# Reading a minibinder interface on a DsrE/DsrF-like protein

The target is a DsrE/DsrF-like family protein from Heliomicrobium: MKIIYHVGDMQGWPKVFNSLGGFFQVAPQSFDLLILANGPGVQGLVKTDNPQGDFSPYERLPELVEKGAKILACENALRRNNIDVKDLPAFVSTVSSSIVELAEKQAAGYSYIRA

The starting design is a helical minibinder of 86 residues: MKIIRETIKAYKEQAQDLESRAITILGTTGDKTAIKSLVTTAITLAKAIITLKKILKQATGEDLDQAISDSKMFLDELEEFLALVN

The site on the target has a hydrophobic patch made of I99, V100, L102 and A103, with polar and charged residues around it. The binder's helix 1 runs from target D9 and Q11, past R114 and Y112, to this patch and the neighboring Q106. Helix 3 reaches the patch by way of target P40, Q43, N81 and R80.

All structures and binding effects described here are computed, with none measured in an experiment. Each mutant is compared with the parent sequence, meaning the best design up to that point.

## The end of helix 3 and the scaffold behind it

The binder substitution L84K is predicted to impair binding severely. L84, near the end of helix 3, rests against target V100, whereas lysine only grazes target S97. Binder T24 also loses its packing against target Q106. A charged side chain is probably a poor match for this nonpolar edge of the site, and leucine stays.

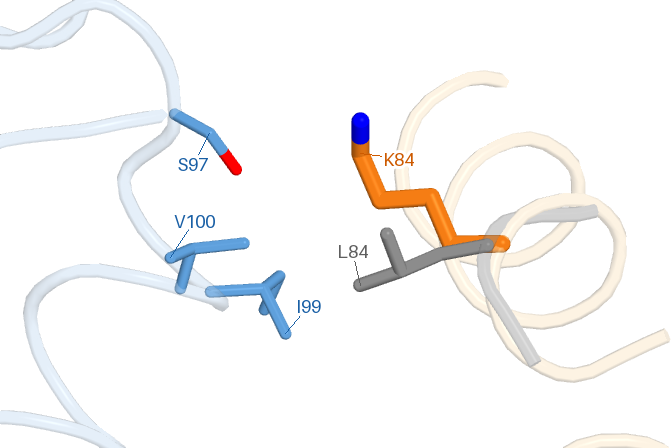
Binder L84K near target S97, I99 and V100, with the old side chain in gray, the new one in orange and target residues in blue. These views use one predicted model apiece and draw its polar contacts as dashes; only those that persist from model to model count as bonds in the text.

T41P, in helix 2, is predicted to improve binding. Neither threonine nor proline makes a lasting contact with the target here. Elsewhere, binder E77 trades a hydrogen bond to the backbone of target G39 for packing against target I99. Proline may alter how the helices sit together, but the contacts do not establish a cause. T41P joins the parent sequence.

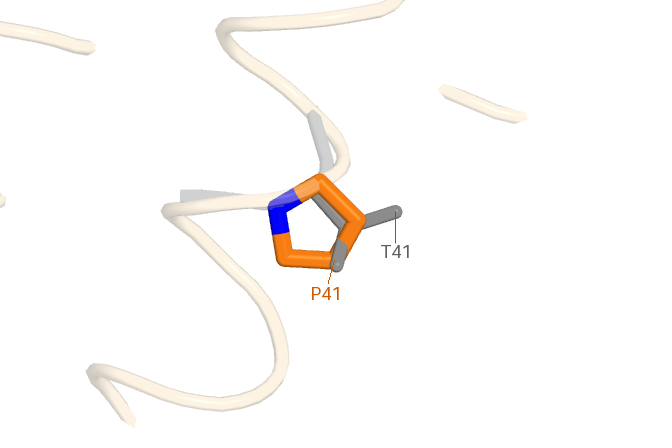
Binder T41P, with no target residue close enough to be drawn.

Together, T28K and E80D are computed to be favorable. Position 28, in helix 1, has no steady partner on the target before or after. In helix 3, the shorter D80 keeps the salt bridge that E80 makes with target R80, while binder E77 comes away from target I99. These contacts offer no clear explanation, and neither substitution can be credited alone. Both are carried forward alongside T41P.

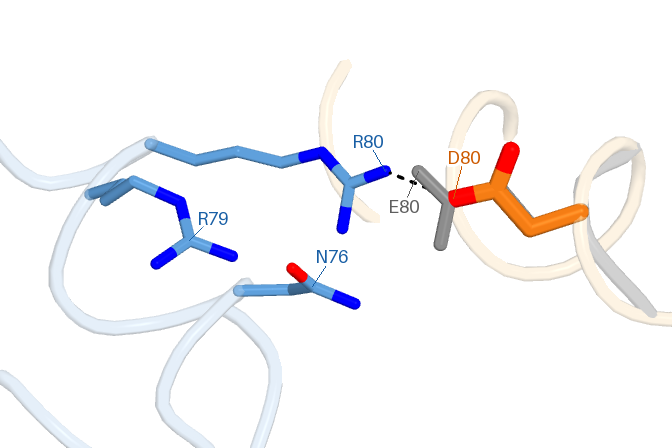
Binder E80D beside target N76, R79 and R80.

## Around the target's arginines

M73P is predicted to be strongly deleterious. Binder M73 lies against target P40 and N81, while proline touches target R80 instead. Binder D70 also loses its packing on P40, although binder E77 regains target I99. The likely costs are the loss of a long, adaptable side chain and strain in helix 3, since proline cannot donate a backbone hydrogen bond.

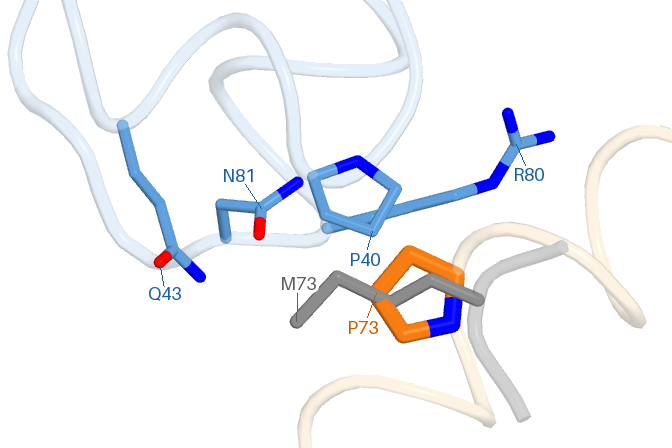
Binder M73P among target P40, Q43, R80 and N81.

The nearby substitution D76E is predicted to be neutral. Binder D76 both packs against target R80 and forms a salt bridge with it. Glutamate keeps only the salt bridge, which suggests that the negative charge matters more than the exact length of the side chain. The parent sequence retains D76.

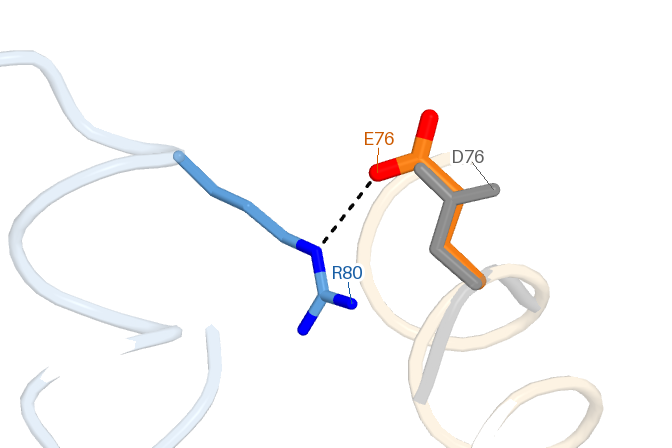
Binder D76E next to target R80.

Combining Q16R with D76Q is predicted to diminish binding. In helix 1, arginine turns the hydrogen bond between binder Q16 and target D9 into a salt bridge and adds a hydrogen bond to the backbone of target A115. It keeps the contacts with target R114, but brings a positive charge close to both that residue and target K15. In helix 3, Q76 still touches target R80 but cannot form a salt bridge.

Other contacts shift too: binder I23 and L84 gain some, while binder S20 and T24 lose hydrogen bonds to target Y112 and Q106, respectively. Charge repulsion and the missing acid could each contribute, and neither substitution is kept.

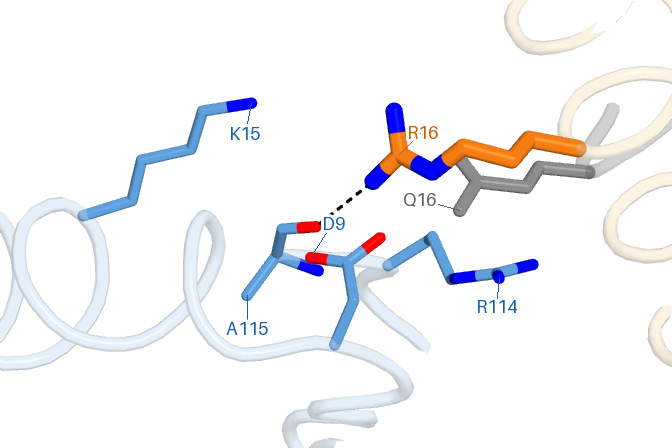
Binder Q16R with target D9, K15, R114 and A115.

## Helix 1 at the hydrophobic patch

I23H is computed to be unfavorable. Binder I23 nestles against target I99 and L102. Histidine keeps those partners, reaches target Y112 and gains a backbone hydrogen bond with target Q106, and binder E77 picks up contacts as well. However, binder T24 loses its hydrogen bond to Q106, and binder Q16 loses its backbone hydrogen bond with target R114. Those losses, or a polar ring on a nonpolar surface, may outweigh the gains.

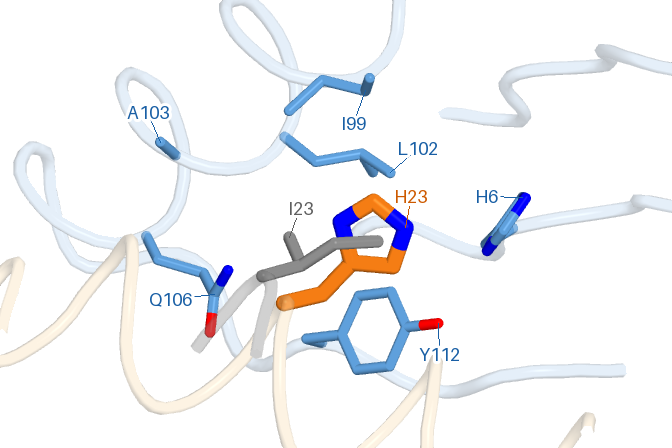
Binder I23H surrounded by target H6, I99, L102, A103, Q106 and Y112.

At the same position, I23L is predicted to impair binding. Like histidine, leucine holds on to target I99 and L102 and adds Y112 and the backbone hydrogen bond with Q106. Binder L84 gains contact with I99, but the bond from binder T24 to Q106 again disappears. Because leucine is hydrophobic, polarity cannot explain both results. The shape of isoleucine, which branches close to the backbone, may seat this part of the helix better.

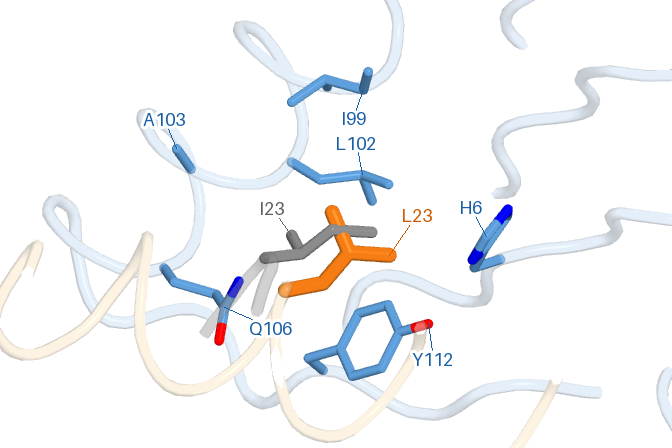
Binder I23L facing target I99, L102, Q106 and Y112.

One helical turn along, G27A is predicted to leave binding about the same. Binder G27 only brushes target A103 and A107, while alanine's methyl group settles against target A103 and Q106. There seems to be room for a small side chain, but filling it brings no clear benefit. Glycine remains in the parent sequence.

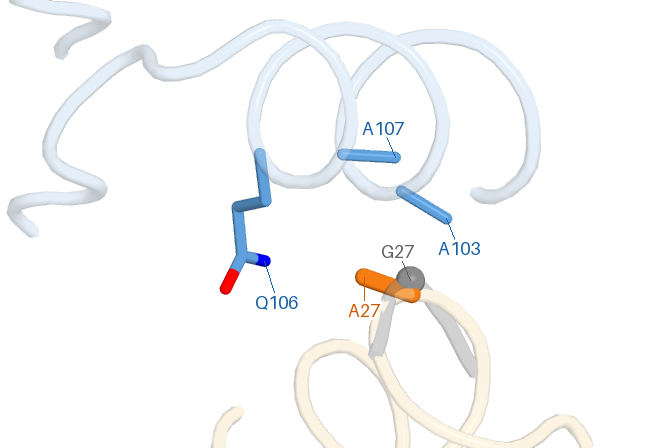
Binder G27A opposite target A103, Q106 and A107.

The mutant carrying I23L and D80W is predicted to diminish binding sharply. L23 makes the same contacts as it does alone, again with the loss of the bond between binder T24 and target Q106. Tryptophan gives up the salt bridge from binder D80 to target R80 and leans on target N76. Since I23L alone does less harm, D80W probably adds to the penalty, plausibly by removing that charge pair.

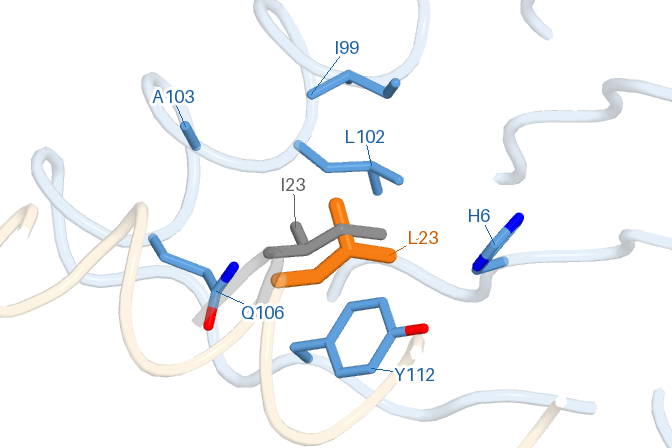
The I23L substitution of this pair, shown with target I99, L102, Q106 and Y112.

## The acidic face of helix 3

D76N is computed to be highly unfavorable. Asparagine is nearly the same size as aspartate and still lies against target R80, but the salt bridge is gone. Set beside the neutral result for D76E, this points to charge as the key property at binder position 76. It also fits the predicted loss for Q16R with D76Q, although the contacts do not explain why that pair suffers less.

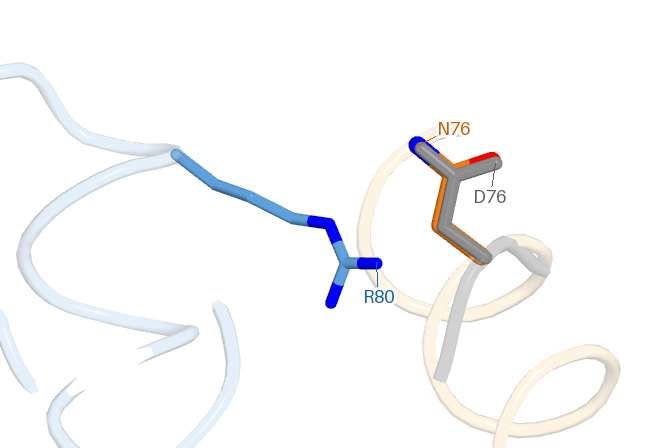
Binder D76N alongside target R80.

D70S paired with E77L is predicted to impair binding greatly. Serine preserves the packing of binder D70 on target P40 but drops its hydrogen bond to target Q43. Binder E77, which in the current parent sequence forms a hydrogen bond with target N38, becomes a leucine that merely rests against it. Binder L84 gains contact with target V100. Losing the polar bonds is a plausible cause, though the cost cannot be divided between the substitutions.

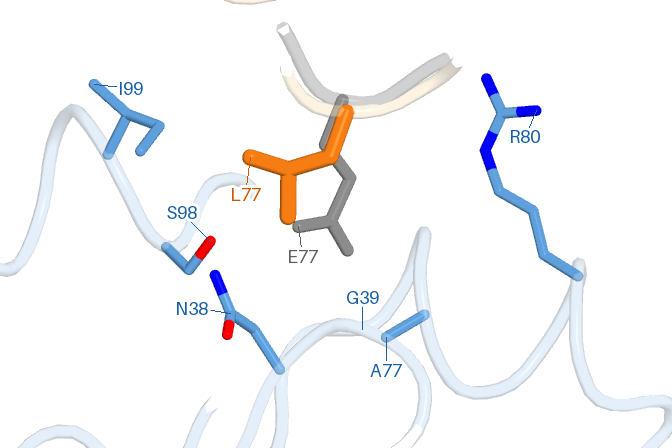
Binder E77L amid target N38, G39, A77, R80, S98 and I99.

## Around target Y112 and the polar rim

A mutant with I23Y and D70V is predicted to be very deleterious. Tyrosine keeps isoleucine's partners, extends to target H6 and Y112, and makes a backbone hydrogen bond with target Q106. Binder S20 loses its hold on Y112 and packs against target R114, while binder Q16 loses its backbone hydrogen bond with R114. Valine at position 70 still touches target P40, but its side chain cannot hydrogen bond to Q43. The bulky ring may displace helix 1, and the missing Q43 bond may also matter.

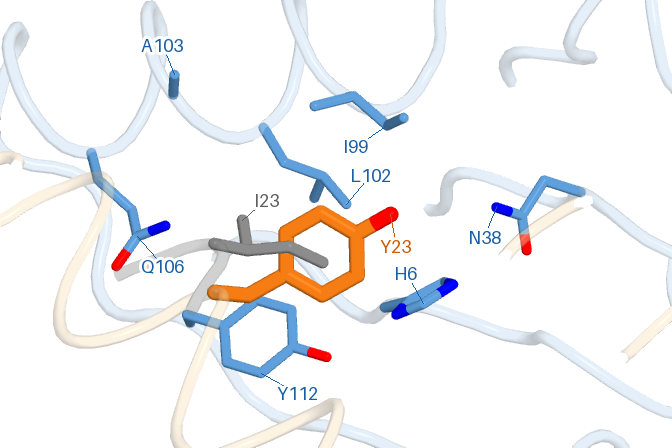
Binder I23Y with target H6, N38, I99, L102, Q106 and Y112.

S20Y is predicted to diminish binding by a wide margin. The small binder S20 packs against target Y112 and forms hydrogen bonds with both Y112 and R114. Tyrosine retains only the packing, and the backbone hydrogen bond between binder Q16 and target R114 goes too, although binder I23 now reaches Y112. Tyrosine's hydroxyl presumably sits too far from the backbone to stand in for serine's.

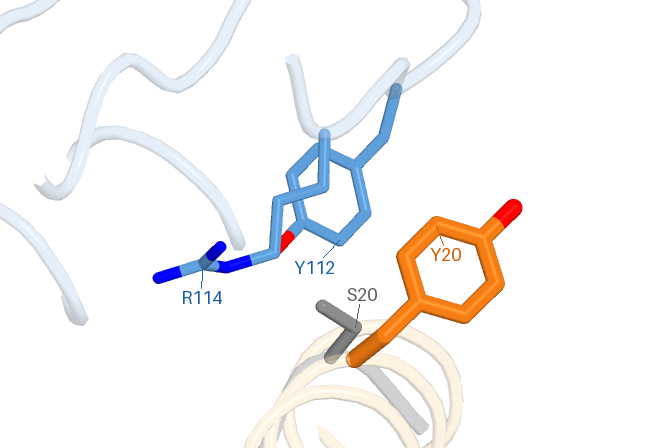
Binder S20Y beside target Y112 and R114.

S20F is computed to be strongly unfavorable. Phenylalanine lies against target Y112 but makes neither of serine's hydrogen bonds. Binder Q16 again loses its backbone bond with target R114, and binder D70 loses its bond to target Q43. The two aromatic mutants suggest that position 20 suits a small polar group held close to the helix.

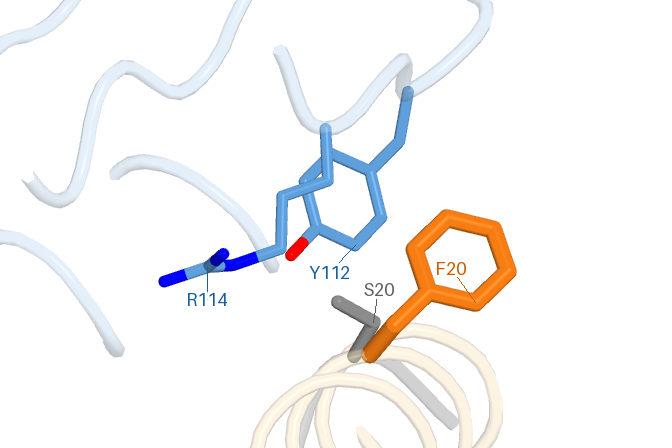
Binder S20F next to target Y112 and R114.

K12Q together with E77S is predicted to impair binding severely. Binder K12 forms a salt bridge with target D9 and a hydrogen bond with target Q11, while glutamine finds no lasting partner. Serine at position 77 loses glutamate's bond to target N38 and only skims target R80, though binder L84 gains contact with target V100. Both helices give up polar contacts, and either loss could drive the result.

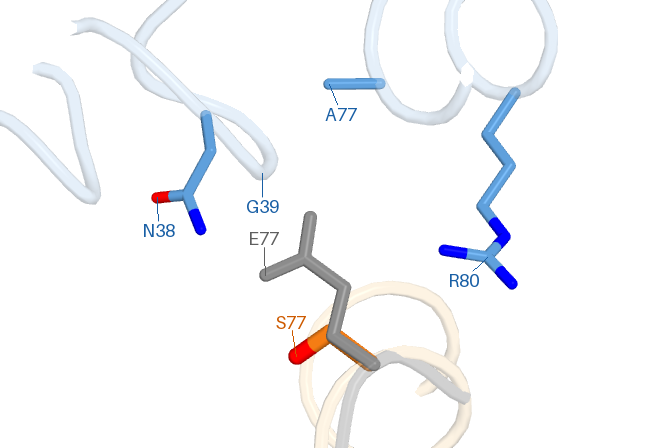
Binder E77S near target N38, G39, A77 and R80.

## The interface as a whole

The best design overall carries T28K, T41P and E80D: MKIIRETIKAYKEQAQDLESRAITILGKTGDKTAIKSLVTPAITLAKAIITLKKILKQATGEDLDQAISDSKMFLDELEDFLALVN

It is predicted to bind far better than the starting design, and its interface is modelled with confidence. Of its substituted residues, only D80 steadily contacts the target, so the contacts leave much of the gain unexplained.

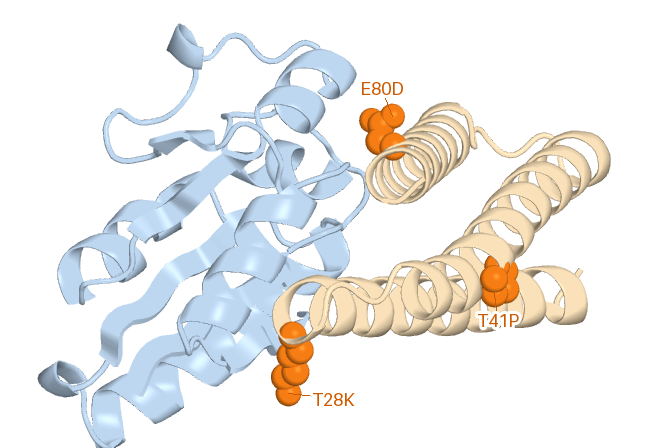
The whole final complex, with the target in pale blue, the binder in pale orange and the side chains that differ from the start as orange spheres.

On helix 1, the predictions favor a small hydrogen-bonding serine at position 20, facing target Y112 and R114, and an isoleucine at 23 against target I99 and L102. The favored design surrounds these with polar contacts: binder K12 and Q16 meet target D9, binder E19 pairs with target R114, and binder T24 bonds to target Q106.

On helix 3, the predictions favor acids at 76 and 80 to pair with target R80, and either aspartate or glutamate serves at 76. They also favor methionine at 73 against target P40 and N81, and leucine over lysine at 84. Binder D70 and E77 supply hydrogen bonds to target Q43 and N38, though the evidence for them, as for K12, comes only from paired substitutions. Binder L26 and F81 cover target A103 and I99 but are untested.

The changes to avoid, according to these predictions, are aromatic rings at 20, replacements for isoleucine at 23, proline at 73 and loss of the negative charges facing target R80. On this surface, added packing is not expected to make up for lost hydrogen bonds and salt bridges.